Designing a minibinder against RimM

The target is RimM, a bacterial ribosome maturation factor that helps the small ribosomal subunit assemble.

Target sequence: MSSLITIGRIIKPHGLTGELTVRPLTYSVERFNLLKKIYILKHNIPVEIHIEYFTPHGKNIIIKFTEFNDRDAVNTLKGLDLLIPAEESPPLEEGEYYFYQIIGLEVFTTDGSLIGRVTDIIETGSNDVYVVKKAGQKTGGSPSDRDISEYLIPAIEEVIREIDLKKNRIIIEPVEGLLE

The binder is a helical miniprotein of 68 residues, starting as: SKKYLMAILIKKIFEQKNGERLLKILKRAKRELTDEKFREFLEESIEFAEEYPDEFEDSLEDIFEKYA

The site on RimM combines strand residues, including nonpolar I122, V129, L152 and P154, with loops that carry N127, R146, I156 and the stretch from V175 to E180.

All structures and outcomes here come from computation, not from measurement. Each trial is made on, and compared with, the best design so far, called the reference. Changes always name binder residues.

The starting design has no reliable placement on RimM, so D35 in helix 3 has no assignable partners. Is D35R favourable or unfavourable for binding?

Prediction: Neither; it looks neutral. Reversing the charge leaves the placement uncertain, and the starting design remains the reference.

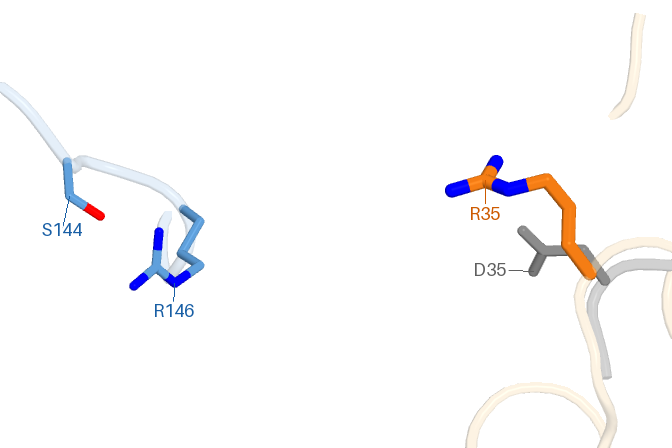
D35R near target S144 and R146, with the old side chain gray, the new one orange and target residues blue. Only one of the repeated predictions is pictured each time, with dashes for its possible hydrogen bonds; the discussion ignores those that don't recur across predictions.

Binder E20, in helix 2, likewise has no dependable contacts. Does E20S undermine the reference?

Prediction: No, it improves on it. The binder now takes a definite position, with S20 against target E176. Removing a negative charge beside that glutamate probably relieves repulsion. E20S is carried forward.

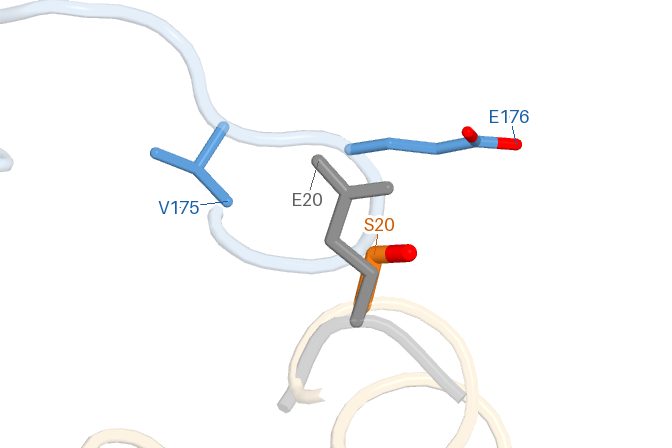
E20S beside target V175 and E176.

In helix 1, binder A7 rests on target I122 and V129. How does A7T affect recognition of RimM?

Prediction: Recognition suffers greatly, and the binder can no longer be placed with confidence. Threonine's branched, partly polar side chain may not fit where alanine's methyl group sits.

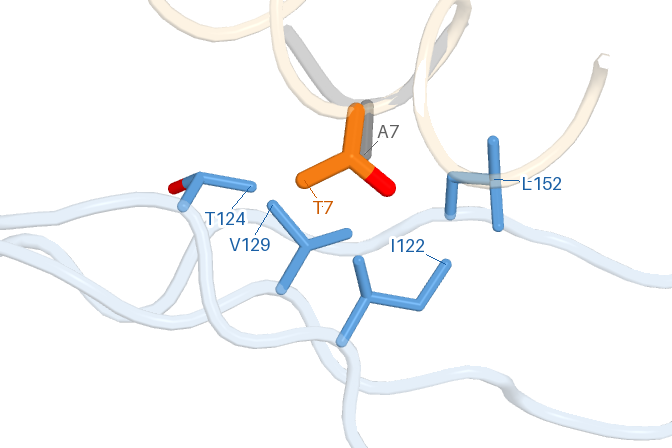
A7T laid onto the reference pose, with target I122, T124, V129 and L152.

One helical turn along, binder I10 lies against target L152 and P154. Does I10V leave the target bound more firmly?

Prediction: No, much less firmly. No dependable arrangement emerges. Valine is just one carbon smaller, which suggests that this nonpolar contact needs isoleucine's reach.

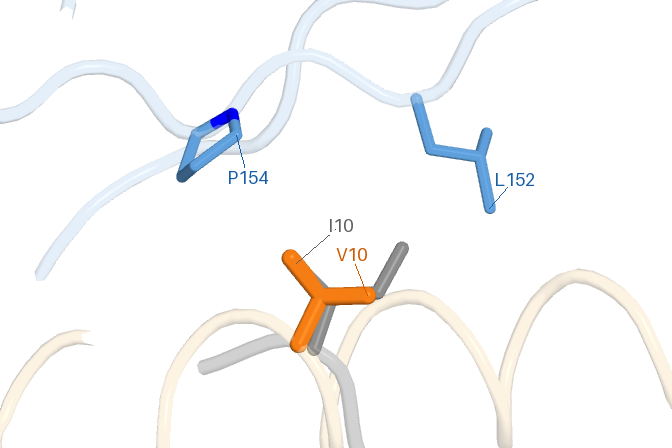
I10V beside target L152 and P154.

Binder M6, also in helix 1, shares target L152 with I10. Does M6W+I10V make a better, worse or equivalent binder?

Prediction: A far worse binder, with an uncertain placement. I10V is already very damaging alone, so we learn only that the bulky tryptophan does not rescue it.

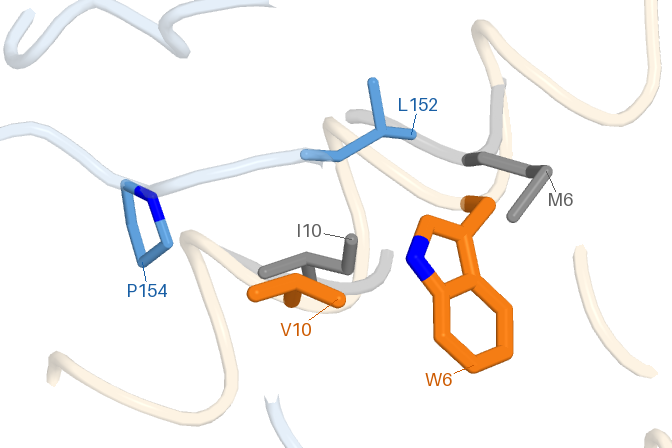
M6W+I10V with target L152 and P154.

Binder F14 in helix 1 nestles among target P154, I156, E158, V159, V175 and L178. Does F14K gain or lose affinity?

Prediction: It loses a great deal of affinity, and the bound arrangement becomes unclear. Despite the nearby glutamate, this patch is mostly hydrophobic and probably a costly place to bury lysine's charge.

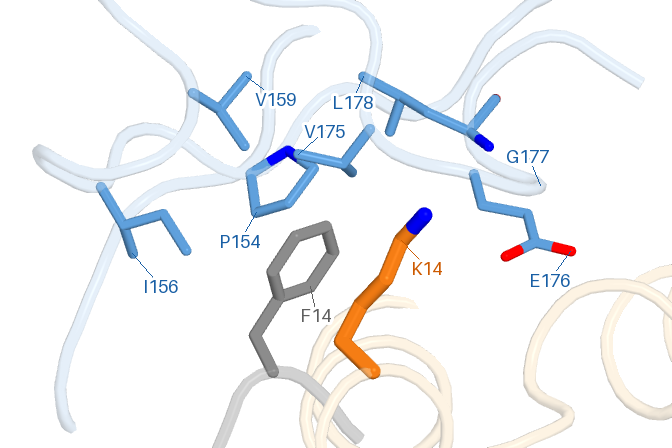
F14K among target P154, I156, V159 and V175 to L178.

Binder A7 meets target I122 and V129, while F14 covers the patch around target I156 and L178. Is A7L+F14V favourable for binding?

Prediction: Strongly unfavourable, with no trustworthy pose. Both positions stay nonpolar, but leucine may crowd one while valine underfills the other. Their effects cannot be separated here.

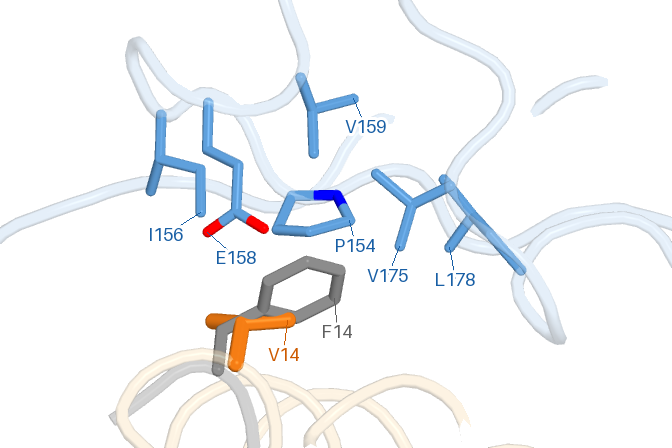
F14V laid onto the reference pose, with target P154, I156, E158, V159, V175 and L178.

Near the start of helix 1, binder Y4 leans on target I122. Does Y4L undermine what the reference does well?

Prediction: Yes, it undermines it, and the binder's position becomes doubtful. Tyrosine's broad ring may cover the target isoleucine in a way leucine cannot.

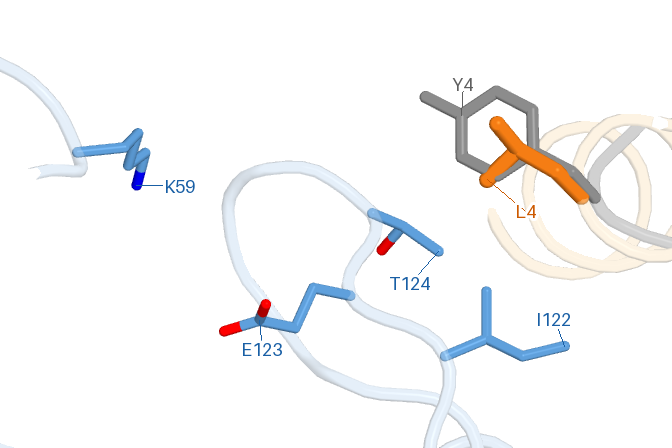
Y4L near target K59, I122, E123 and T124.

Binder K27 in helix 2 only grazes target G177, L178 and E180. What does K27L do to recognition?

Prediction: Recognition suffers badly, leaving no reliable contacts to inspect. Leucine cannot hydrogen-bond through its side chain, so it may be a poor neighbour for the loop's backbone and glutamate.

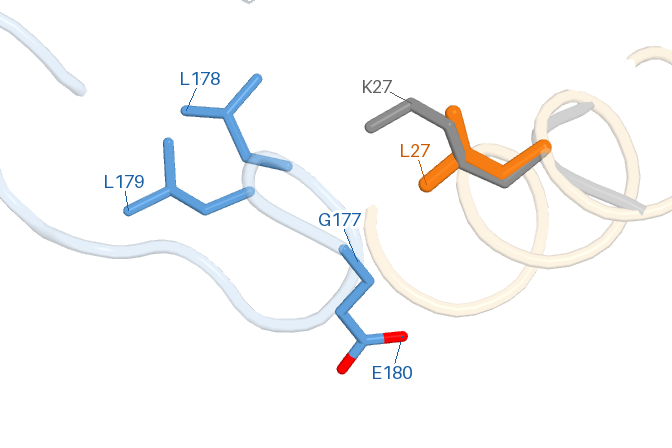
K27L laid onto the reference pose, beside target G177 to E180.

The reference still has K27 brushing that same loop. Does K27N hold the target more firmly?

Prediction: Yes, far more firmly. N27 hydrogen-bonds to the backbone of target G177, and binder S20 gains a hydrogen bond to the backbone of target E176. The short amide seems to seat helix 2 against the loop better than either lysine or leucine. K27N joins E20S in the reference.

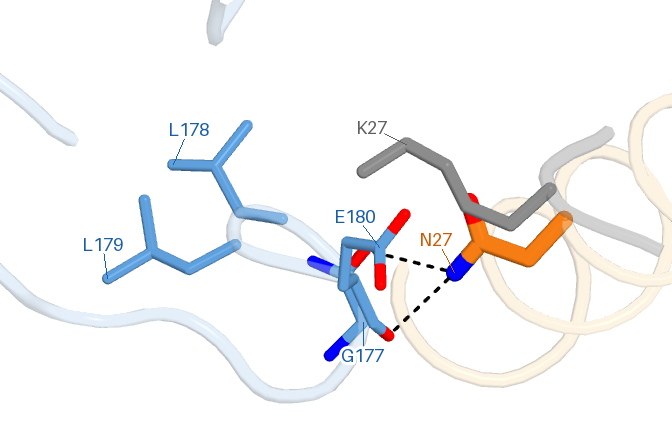
K27N beside target G177 to E180.

Binder I10 touches target L152 and P154, while K24 in helix 2 lies against target E176 and forms a salt bridge with it. Is I10H+K24R better, worse or equivalent?

Prediction: A far worse binder, without a settled pose. Arginine preserves the charge, so polar histidine at the sensitive position 10 is the likelier cause, although neither change is tested alone.

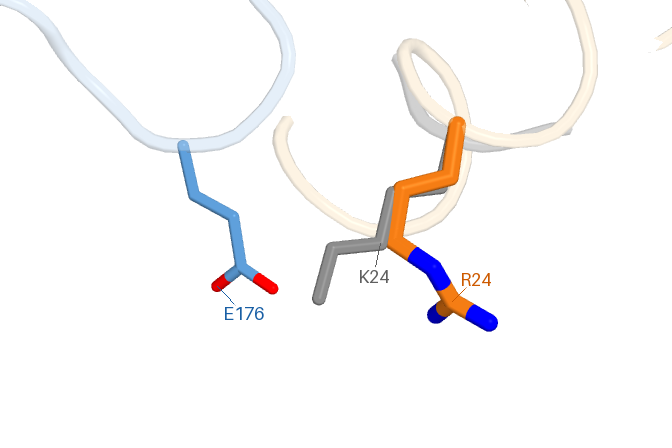
K24R beside target E176.

In helix 1, binder K2 forms a salt bridge with target D147. Binder K11 hydrogen-bonds to target T124, S126 and the N127 backbone, and lies against T124, N127 and V129. Does K2I+K11V gain or lose affinity?

Prediction: It gains affinity. Those polar bonds disappear, I2 just skims target D145, and V11 rests on target N127. Elsewhere, target R146 gains hydrogen bonds to the backbones of binder K30 and L33 and a salt bridge with binder D35. The binder may settle differently without the long lysines, but neither change can claim the credit alone. Both enter the reference.

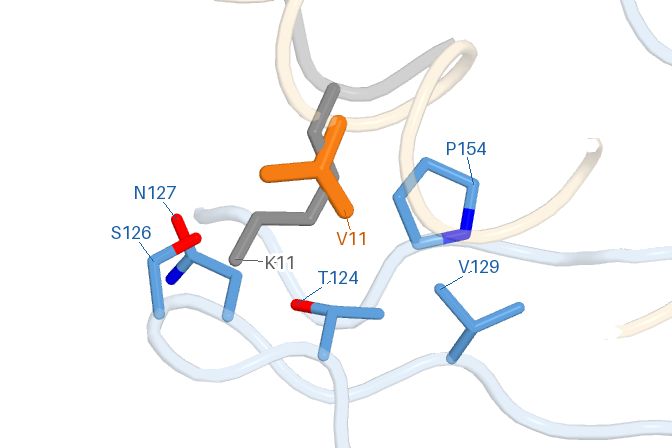
K11V among target T124, S126, N127, V129 and P154.

Binder D35 in helix 3 now pairs with target R146. Is D35E favourable or unfavourable?

Prediction: Neither; it looks neutral, and D35 stays. The longer glutamate makes no lasting target contact, suggesting that the salt bridge contributes little.

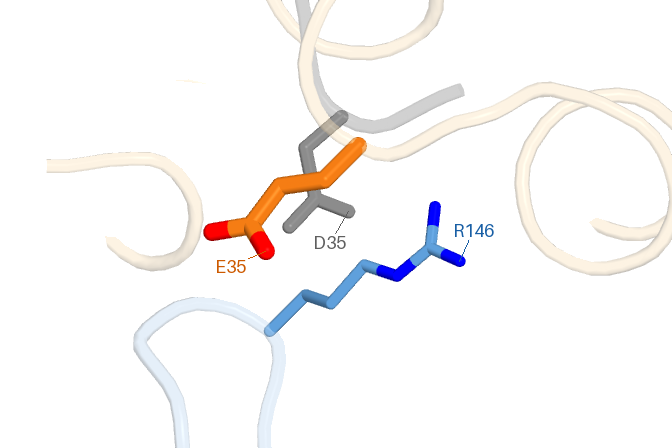
D35E near target R146.

Binder F14 still occupies the largely nonpolar patch that includes target P154, V159 and L178. Does F14Y undermine that fit?

Prediction: Yes, the design does worse. Y14 keeps the other contacts but loses target L178. The added hydroxyl may shift the ring or be awkward to bury.

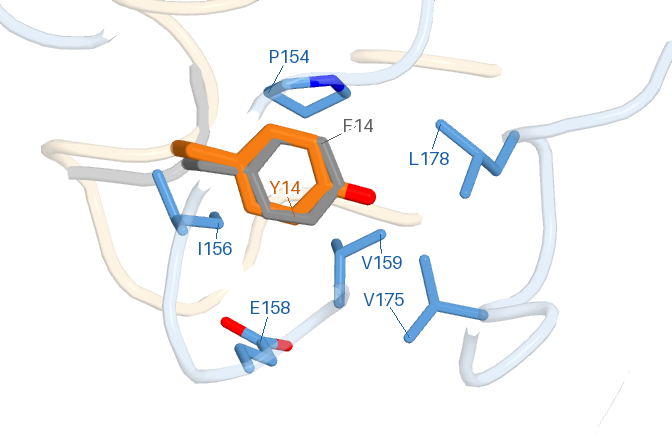
F14Y among target P154, I156, E158, V159, V175 and L178.

Binder R31 in helix 2 has no persistent partner on RimM. How does R31G affect recognition?

Prediction: Recognition looks essentially the same. G31 has no partner either, and although glycine can loosen a helix, no cost shows here. The reference keeps R31.

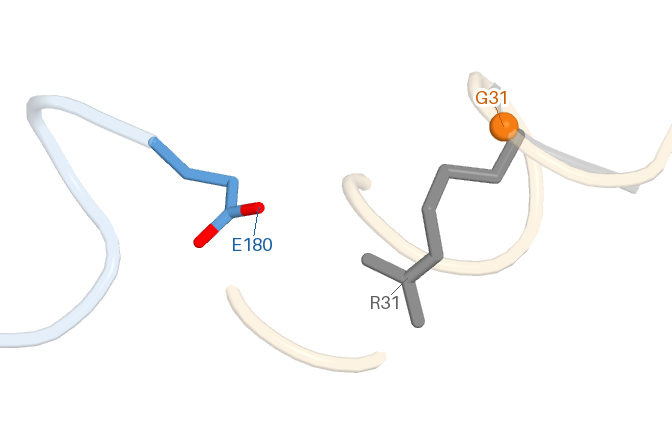
R31G with target E180.

Return to binder D35 and its salt bridge with target R146. Does the uncharged replacement D35Q hold RimM more firmly?

Prediction: No, about as firmly, so it is not kept. Q35 makes no stable contact, and target R146 also loses its links to binder K30, L33 and F38. This whole cluster therefore seems dispensable, and is unlikely to explain the gain from K2I+K11V by itself.

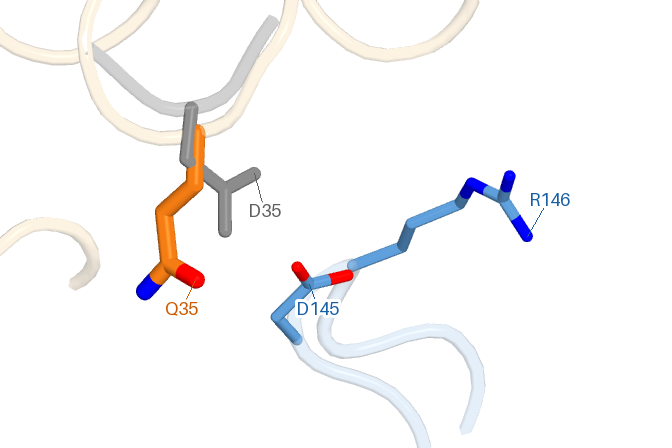
D35Q near target D145 and R146.

Binder S20 touches target E176 and hydrogen-bonds to its backbone, while F38 in helix 3 rests on target R146. Is S20T+F38L better, worse or equivalent?

Prediction: Equivalent, and the reference stands. T20 still touches target E176 but lacks the hydrogen bond, and L38 has no steady partner. Neither lost contact appears essential, though the changes could offset each other.

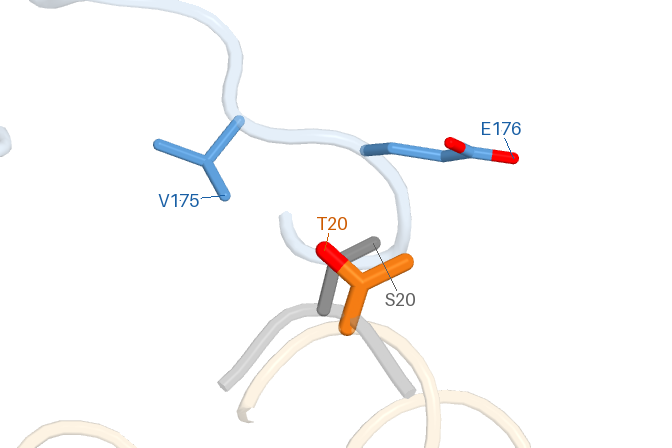
S20T beside target V175 and E176.

Binder T34, in the loop between helices 2 and 3, makes only glancing contact with target R146. Does T34Y gain or lose affinity?

Prediction: Neither; affinity is about unchanged, and T34 stays. Y34 also only skims target R146, so the ring probably finds little to cover. A new hydrogen bond from the binder's I2 backbone to target D145 brings no evident benefit.

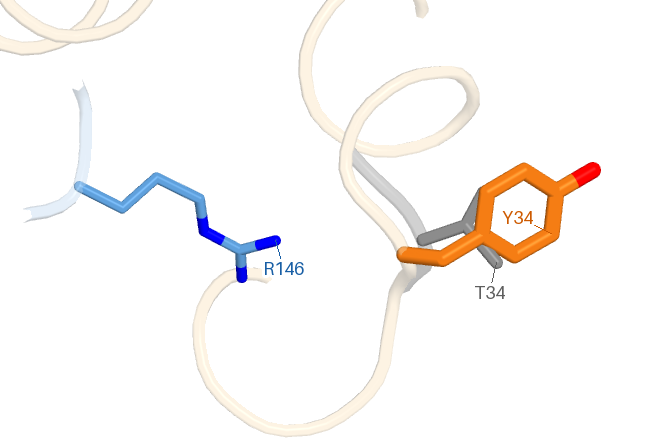
T34Y near target R146.

The best design overall carries K2I+K11V+E20S+K27N. It ranks far above the start, and its interface is predicted with confidence.

Final sequence: SIKYLMAILIVKIFEQKNGSRLLKILNRAKRELTDEKFREFLEESIEFAEEYPDEFEDSLEDIFEKYA

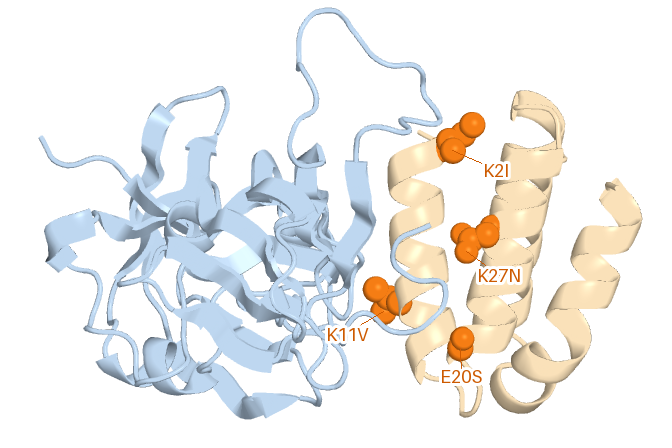
The final complex, with RimM pale blue, the binder pale orange and side chains that differ from the start as orange spheres.

What, then, does RimM want from a binder? The predictions favour a closely fitted nonpolar face on helix 1: aromatic Y4 on target I122, small A7 against target I122 and V129, I10 reaching target L152 and P154, and F14 in the patch around target I156 and L178. They also prefer isoleucine and valine to lysines at binder positions 2 and 11, judged as a pair.

On helix 2, they favour short, uncharged polar residues facing the target loop, with serine at position 20 beside target E176 and asparagine at 27 bonding to target G177 and, in the final model, E180. Binder positions 31, 34 and 35 tolerate the changes tried, and contacts with target R146 appear to matter little.

The predictions argue against glutamate at binder position 20, leucine at 4 or 27, threonine at 7, valine at 10, and a charge or hydroxyl at 14. At the centre of this interface, even a chemically similar replacement can sharply weaken predicted binding.